# Designing a minibinder for a DUF4258 domain-containing protein

The target is a bacterial DUF4258 domain-containing protein.

Target sequence: MLLEPLRPPETKKLIRKILSEGIVTYAQPHAEERMRERDISTVDCVNVLRGGKVAEGEQENGTWRYRVYTGRMCVVVRFESETILQVLTAWRVK

Starting binder sequence: MMTPKERDFQRMIEAAARQVSPRNARRLRRLIEAMIEELRRSGGDEETRRRLARNFKRAVEEYRAQ

This is the structural model for those sequences.
Amino acid sequence: MLLEPLRPPETKKLIRKILSEGIVTYAQPHAEERMRERDISTVDCVNVLRGGKVAEGEQENGTWRYRVYTGRMCVVVRFESETILQVLTAWRVK
Amino acid sequence: MMTPKERDFQRMIEAAARQVSPRNARRLRRLIEAMIEELRRSGGDEETRRRLARNFKRAVEEYRAQ
Repeated sequence: MLLEPLRPPETKKLIRKILSEGIVTYAQPHAEERMRERDISTVDCVNVLRGGKVAEGEQENGTWRYRVYTGRMCVVVRFESETILQVLTAWRVK
Repeated sequence: MMTPKERDFQRMIEAAARQVSPRNARRLRRLIEAMIEELRRSGGDEETRRRLARNFKRAVEEYRAQ
């Protein structure tokens, strides 16, 4: 069971573990639709999640979410479990 | 009766089923059942769990793209 919020190093470590041994989902119905409108692929999101910097957690509506970013793109995620990472939204920074 | 590792796979299929067609969701459920059986035969071996998890992840990625 996760004790949230995770600090950035712990968040990064768990994200990498999930990318290897878990699954990434996209918040239905709108996350992938909005990503398509922004010309952002799921491959783009995974690349940011693998190599991006992780911010401190932010709480919204009783759930914790985490920004992962590069100079070009930001992806917001939540941990549905220790094995399931949900992408909530993504956008280009510039 | 389910172990913690088996519960993880059940949660993963529930999450994945929301992301794929109903036909592919049924295929993933059959896959998870087979994976849980293999994990049980291994005695819950951690290396086996990791390999099965990677295989499941790959299947989900393929079915989501269809």

All structures and effects on binding here are computed predictions, presumably reasonable guesses but not measurements.

## Helices 2 and 3 of the binder

Problem: Should I expect I to L at position 32 to leave binding intact, or change it?

Solution: Leave it about the same, by prediction. Neither side chain at this helix 2 position makes steady contact with the target, and the two match in size and hydrophobicity. Binder R50 loses its salt bridge to target E21 at no evident cost. The starting design remains the current lead.

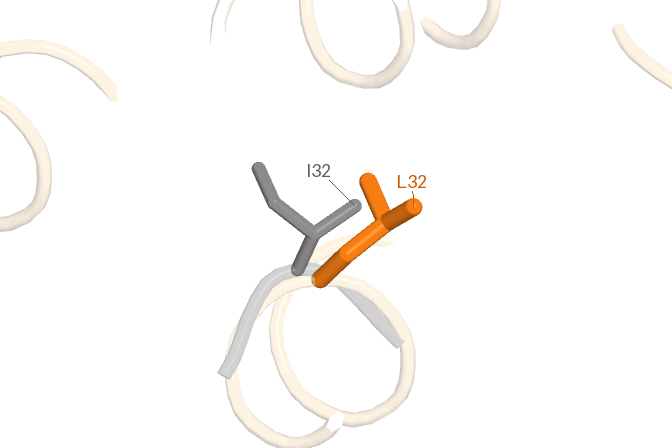
I to L at position 32, with the old side chain gray and the new one orange; target residues, blue in close-ups, are too distant to appear. The close-ups each come from a single predicted structure, whose polar contacts are dashed; the text counts only contacts that most of the models share.

Problem: Is Y to F at position 63 worth pursuing for binding?

Solution: No, it is predicted to bind far worse. The helix 3 tyrosine has no steady target contact, yet removing its hydroxyl leaves the binder without a reliable placement. The contacts do not explain this.

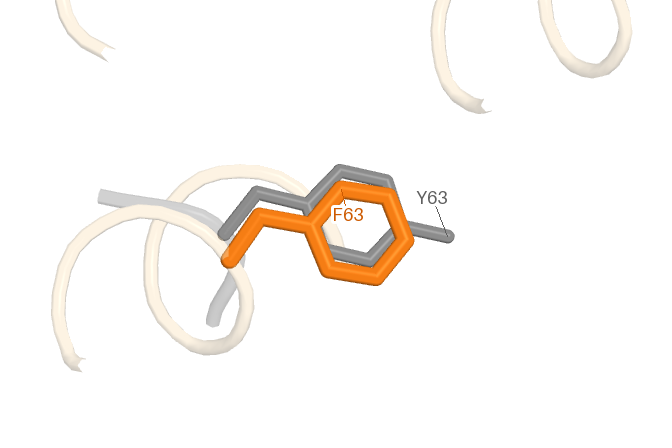
Y to F at position 63, with no target residue near enough to draw.

Problem: Imagine the current lead with only A to Y at position 53. How would its affinity compare?

Solution: Predicted affinity is lower. The alanine, on helix 3, rests against target E21, whereas the tyrosine variant docks uncertainly. A spot that suits a methyl group may lack room for a ring.

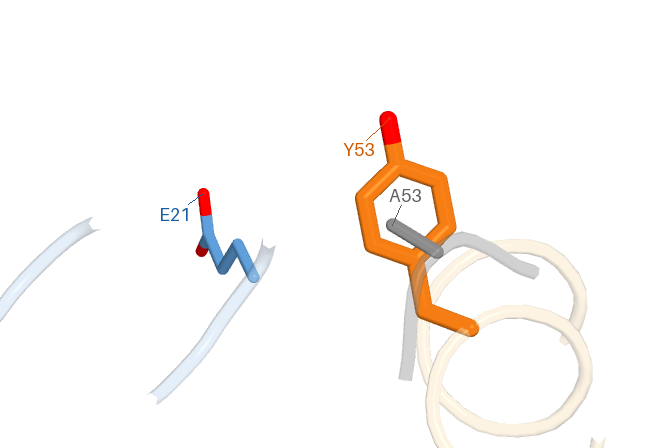
A to Y at position 53, beside target E21.

## Helix 1 and the target's strands

Problem: Should I expect A to L at position 15 to change binding?

Solution: Yes, predicted binding becomes much worse. The alanine lies against I84 on a target strand, and with leucine no dependable complex emerges. Leucine suits a hydrophobic neighbour chemically, so its bulk is the likelier trouble.

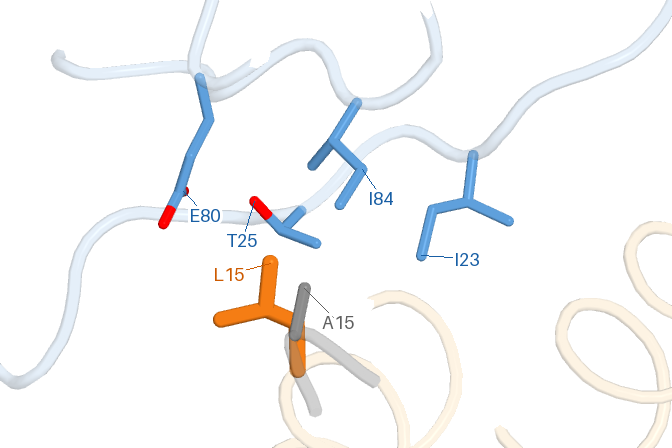
A to L at position 15, with target I23, T25, E80 and I84.

Problem: Is M to R at position 12 worth pursuing?

Solution: No, modelled binding falls sharply. Methionine nestles among target G22, I23, T83 and I84, while the arginine variant finds no convincing fit. The mutation probably forces a charge into a largely nonpolar patch.

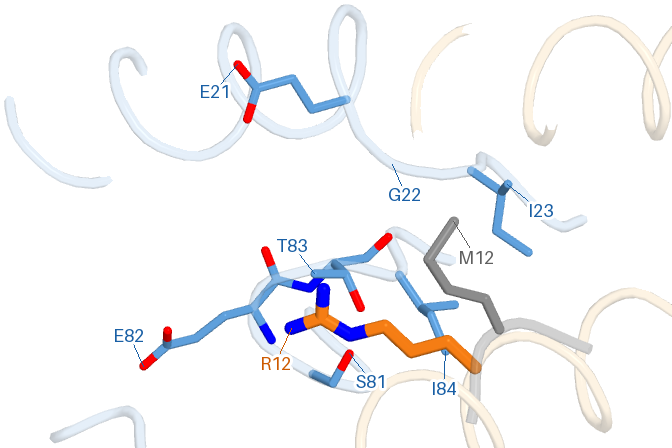
M to R at position 12, overlaid on the earlier pose near target G22, I23, T83 and I84.

Problem: Suppose the only difference is A to L at position 16. How would affinity compare?

Solution: It is expected to be far lower. Alanine only grazes target I23, and with leucine the binder's position becomes uncertain. A light contact does not necessarily mean there is space to fill.

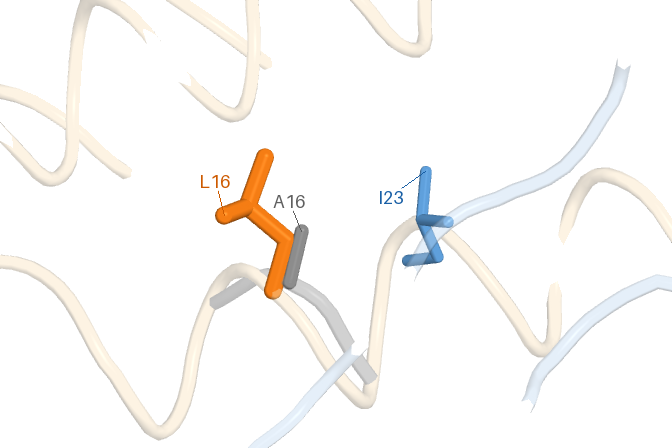
A to L at position 16, overlaid on the earlier pose beside target I23.

Problem: Would A to M at position 15 leave binding intact, or change it?

Solution: Change it, much for the worse in the prediction. Alanine's contact with target I84 gives way to a poorly defined complex. Even a flexible, unbranched side chain seems too large here.

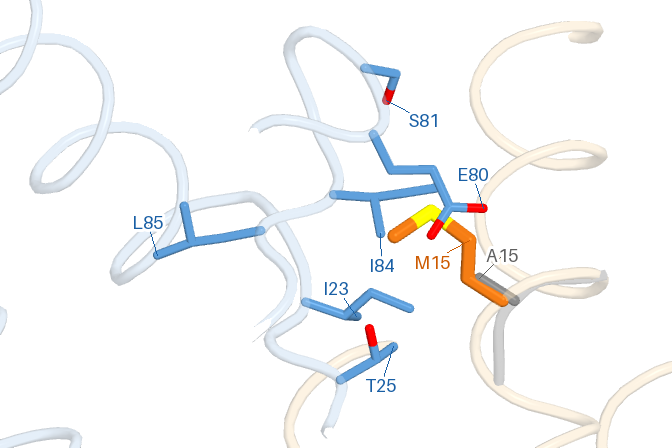
A to M at position 15, overlaid on the earlier pose near target I23, T25, E80 and I84.

Problem: Is D to L at position 8 a mutation to pursue?

Solution: No, computed binding is far weaker. Aspartate sits against target T83, in a loop, and the leucine variant cannot be placed with confidence. This spot may prefer a polar group that is comfortable in water. The starting design is still the current lead.

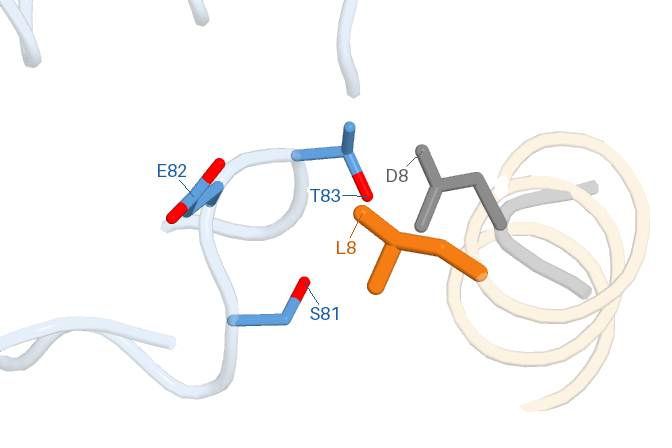
D to L at position 8, overlaid on the earlier pose near target S81, E82 and T83.

Problem: Imagine a version differing only by I to F at position 13. How would its affinity compare?

Solution: Predicted affinity is far higher. Neither residue steadily touches the target, so direct contacts do not explain the gain. The ring may improve packing between the binder's helices, steadying its neighbour M12. This variant becomes the current lead, and F13 is carried forward.

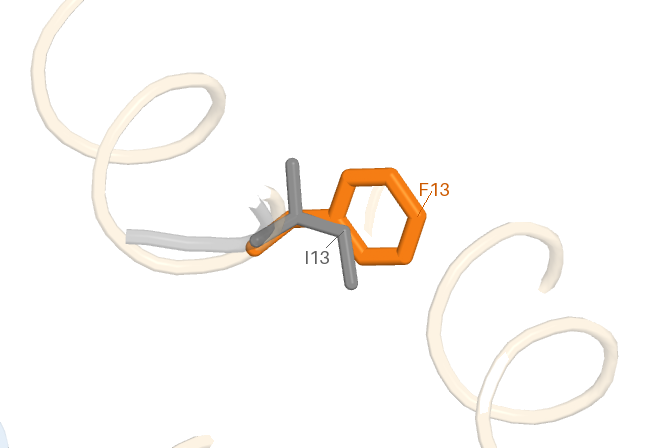
I to F at position 13, with no target residue near enough to draw.

Problem: Should I expect Q to N at position 19 to preserve binding, or alter it?

Solution: Alter it, with a large predicted loss. Glutamine lies against target T25 and Y26 and hydrogen bonds to the Y26 backbone. Asparagine keeps that bond but loses the packing, and binder R50 loses its salt bridge to target E21. The amide alone seems insufficient without glutamine's extra methylene.

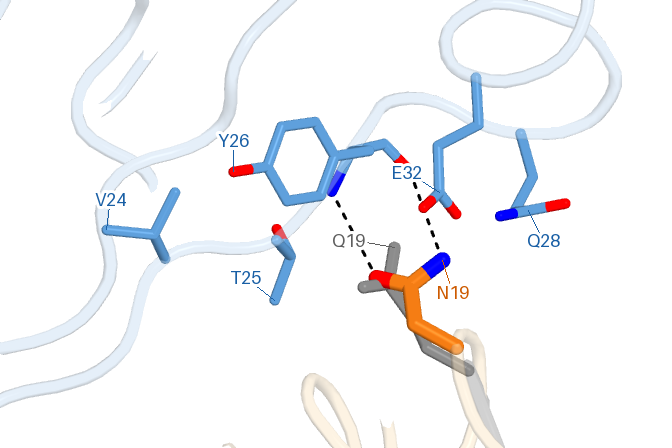
Q to N at position 19, with target V24, T25, Y26, Q28 and E32.

## The arginines of helix 3 and the alanines of helix 1

Problem: Is R to K at position 64 worth pursuing?

Solution: No, it is predicted to bind worse. Arginine leans on target Y26, whereas lysine hydrogen bonds to the backbone of target V24. Binder K57 also gains a bond to the backbone of target L19. These bonds apparently cannot replace arginine, whose flat guanidinium group may better suit an aromatic neighbour.

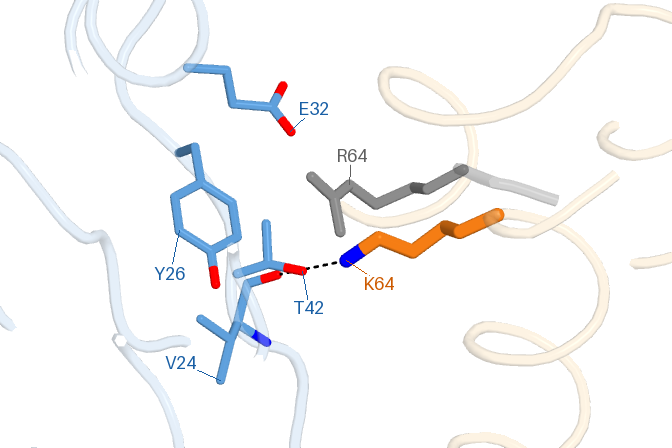
R to K at position 64, with target V24, Y26, E32 and T42.

Problem: Picture the current lead with R to F at position 49. How would affinity compare?

Solution: Modelled affinity is far lower. Arginine forms a salt bridge with target E21, while phenylalanine makes no lasting contact. Binder R54 now meets target E21, and binder K57 bonds to the backbone of target L19, but the lost charge pair seems to matter more.

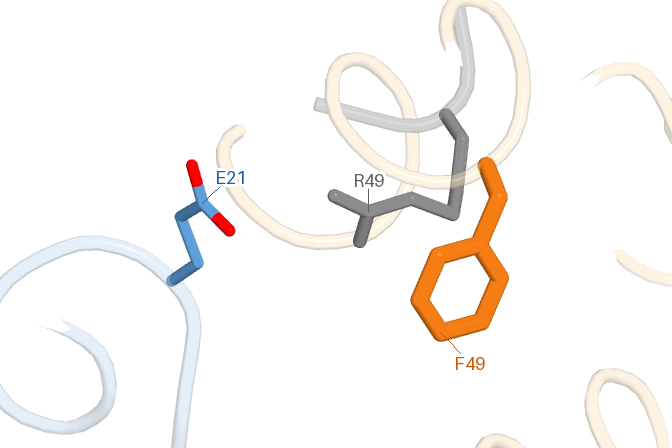
R to F at position 49, beside target E21.

Problem: With F13 in the binder, should I expect A to L at position 15 to change binding?

Solution: Yes, predicted binding is again far worse. Alanine still sits against target I84, and the leucine variant still lacks a reliable docking. F13 apparently makes no extra room here.

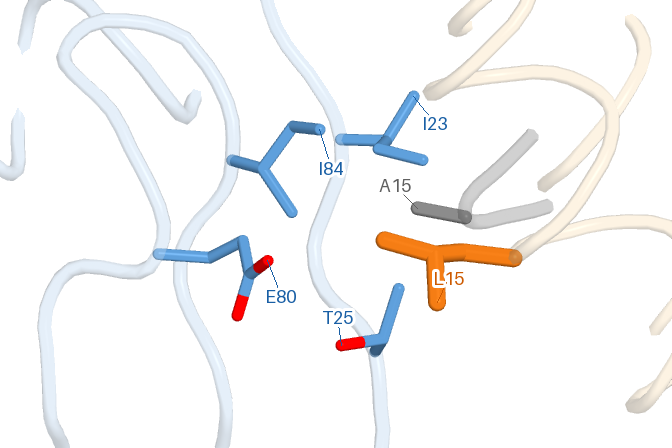
A to L at position 15 in the F13 binder, with target I23, T25, E80 and I84.

Problem: Is R to F at position 54 a step worth taking?

Solution: No, expected binding drops steeply. Both side chains merely brush target S20, so the contacts offer no explanation. Losing a positive charge near target E21, or exposing a hydrophobic ring to water, might contribute.

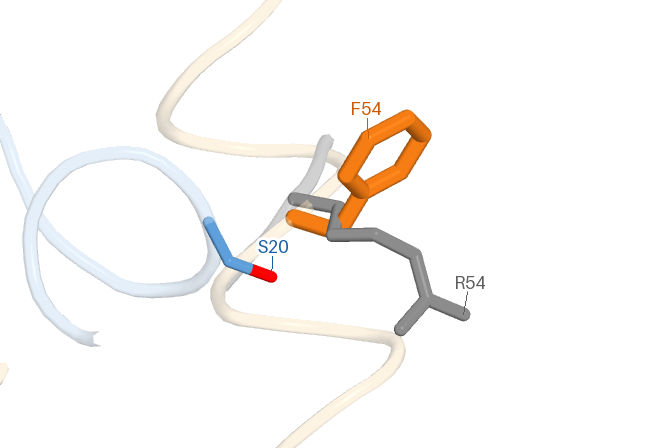
R to F at position 54, beside target S20.

Problem: Imagine changing only A to R at position 15. How would affinity compare?

Solution: It is predicted to be much lower. Alanine's fit against target I84 is replaced by an uncertain arrangement. Target E80 is nearby, but the opposite charge brings no rescue. As with leucine and methionine, size is the likely obstacle.

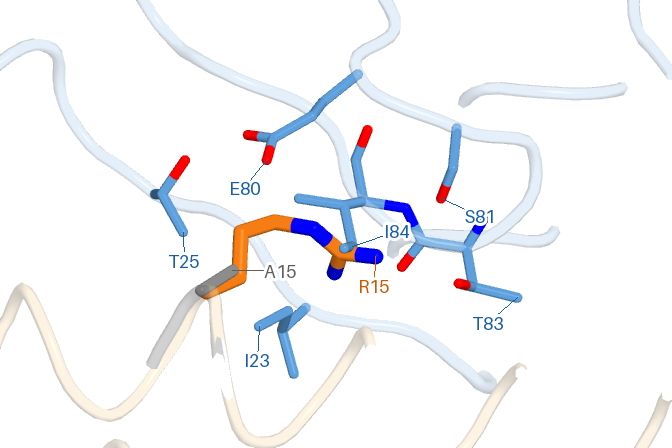
A to R at position 15, overlaid on the earlier pose near target I23, T25, E80 and I84.

Problem: Should A to G at position 16 leave binding intact, or change it?

Solution: Change it, with a large computed loss. Alanine only skims target I23, yet the glycine variant has no trustworthy pose. Glycine may loosen the helix where leucine may crowd it, leaving alanine as the best fit of the three.

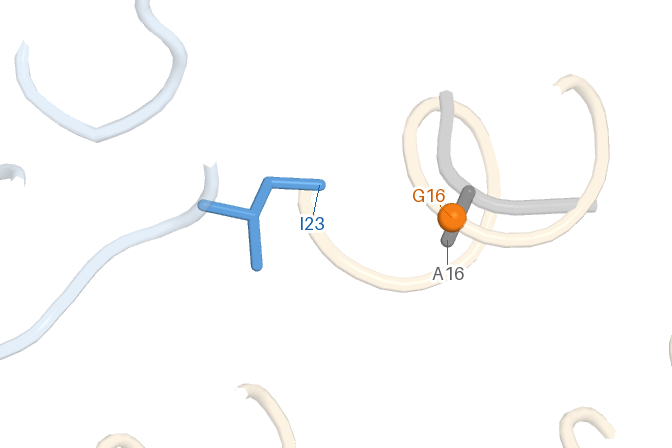
A to G at position 16, overlaid on the earlier pose beside target I23.

## Helix 2 and the rim near target I84

Problem: Is M to I at position 35 worth pursuing?

Solution: Yes, it is predicted to bind better. Neither residue at this helix 2 position holds a target contact. The one new interaction puts binder E46 near target E21, a pairing of like charges that cannot readily explain a gain. The less flexible isoleucine may firm up the binder's fold. I35 joins F13 in the current lead.

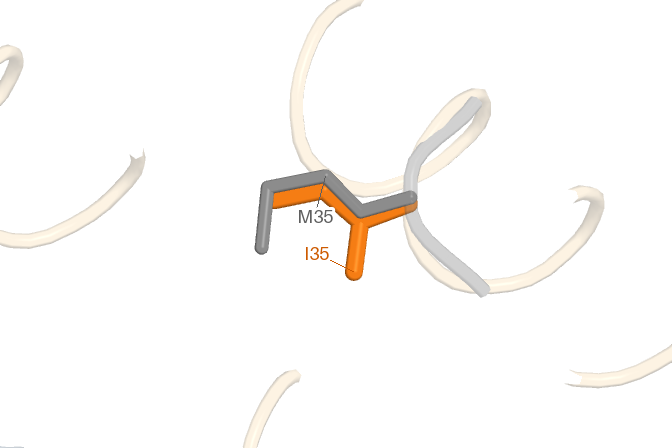
M to I at position 35, with no target residue near enough to draw.

Problem: Suppose the current lead takes R to I at position 11. How would affinity compare?

Solution: Predicted affinity is far lower. The helix 1 arginine hardly reaches target I84, yet with isoleucine the binding mode is unclear. That faint contact does not account for the loss, though arginine's charge or greater helix preference might.

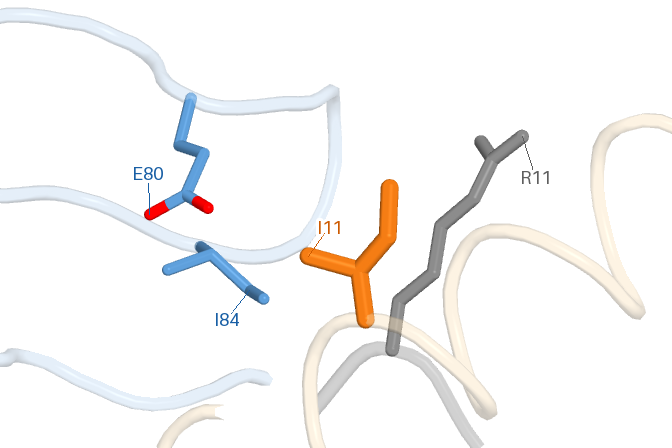
R to I at position 11, with target E80 and I84.

Problem: With F13 and I35 in the binder, should I expect I to L at position 32 to change binding?

Solution: Yes, for the better in the prediction. Neither side chain has a steady target contact, but binder R64 gains a salt bridge with target E32. Because this mutation is neutral in the starting design, its benefit appears to depend on F13, I35 or both, perhaps through internal repacking. L32 is kept.

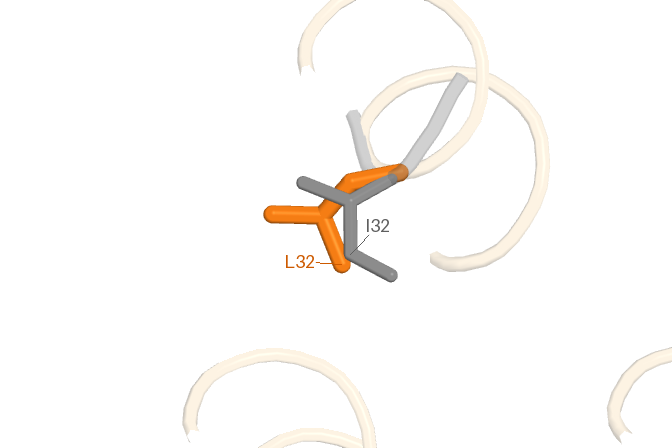
I to L at position 32 in the binder carrying F13 and I35, with no target residue near enough to draw.

## What this target wants from a binder

The best design combines I to F at position 13, I to L at position 32 and M to I at position 35. It has a confidently modelled interface and is predicted to bind far better than the start.

Final binder sequence: MMTPKERDFQRMFEAAARQVSPRNARRLRRLLEAIIEELRRSGGDEETRRRLARNFKRAVEEYRAQ

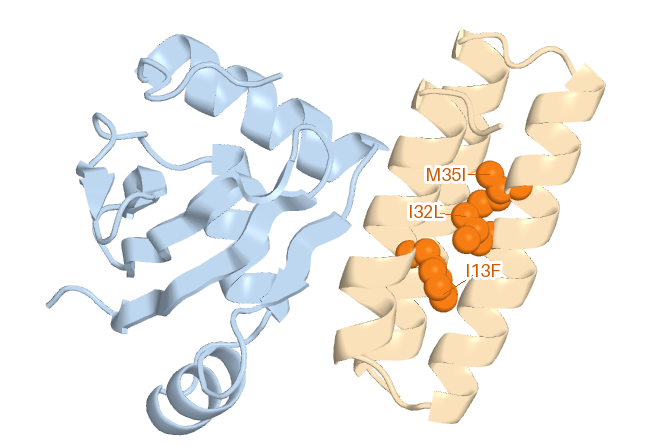
The final complex, with the target pale blue, the binder pale orange and side chains that differ from the start as orange spheres.

On binder helix 1, the predictions favor hydrophobic M12 in the patch around target I23 and I84, with small alanines at 15 and 16. Polar residues flank them: binder D8 meets target T83, binder R18 pairs with target E80, and binder Q19 reaches target T25, Q28 and the Y26 backbone.

On helix 3, they favor positive R49 and R50 and a small A53 around target E21, plus arginine at 64 for target Y26 and E32. Binder F56 and V60 cover target I23, and binder K57 lies against target S20 and G22, although no step tests these three, R18 or R50.

The predictions argue against bulk at binder positions 15, 16 and 53, glycine at 16, arginine at 12, and shorter side chains at 19 and 64. They also disfavor the more hydrophobic replacements tried at 8, 11, 49, 54 and 63. What they favor is keeping the contact face intact while refining the hydrophobic residues that presumably support it, at positions 13, 32 and 35.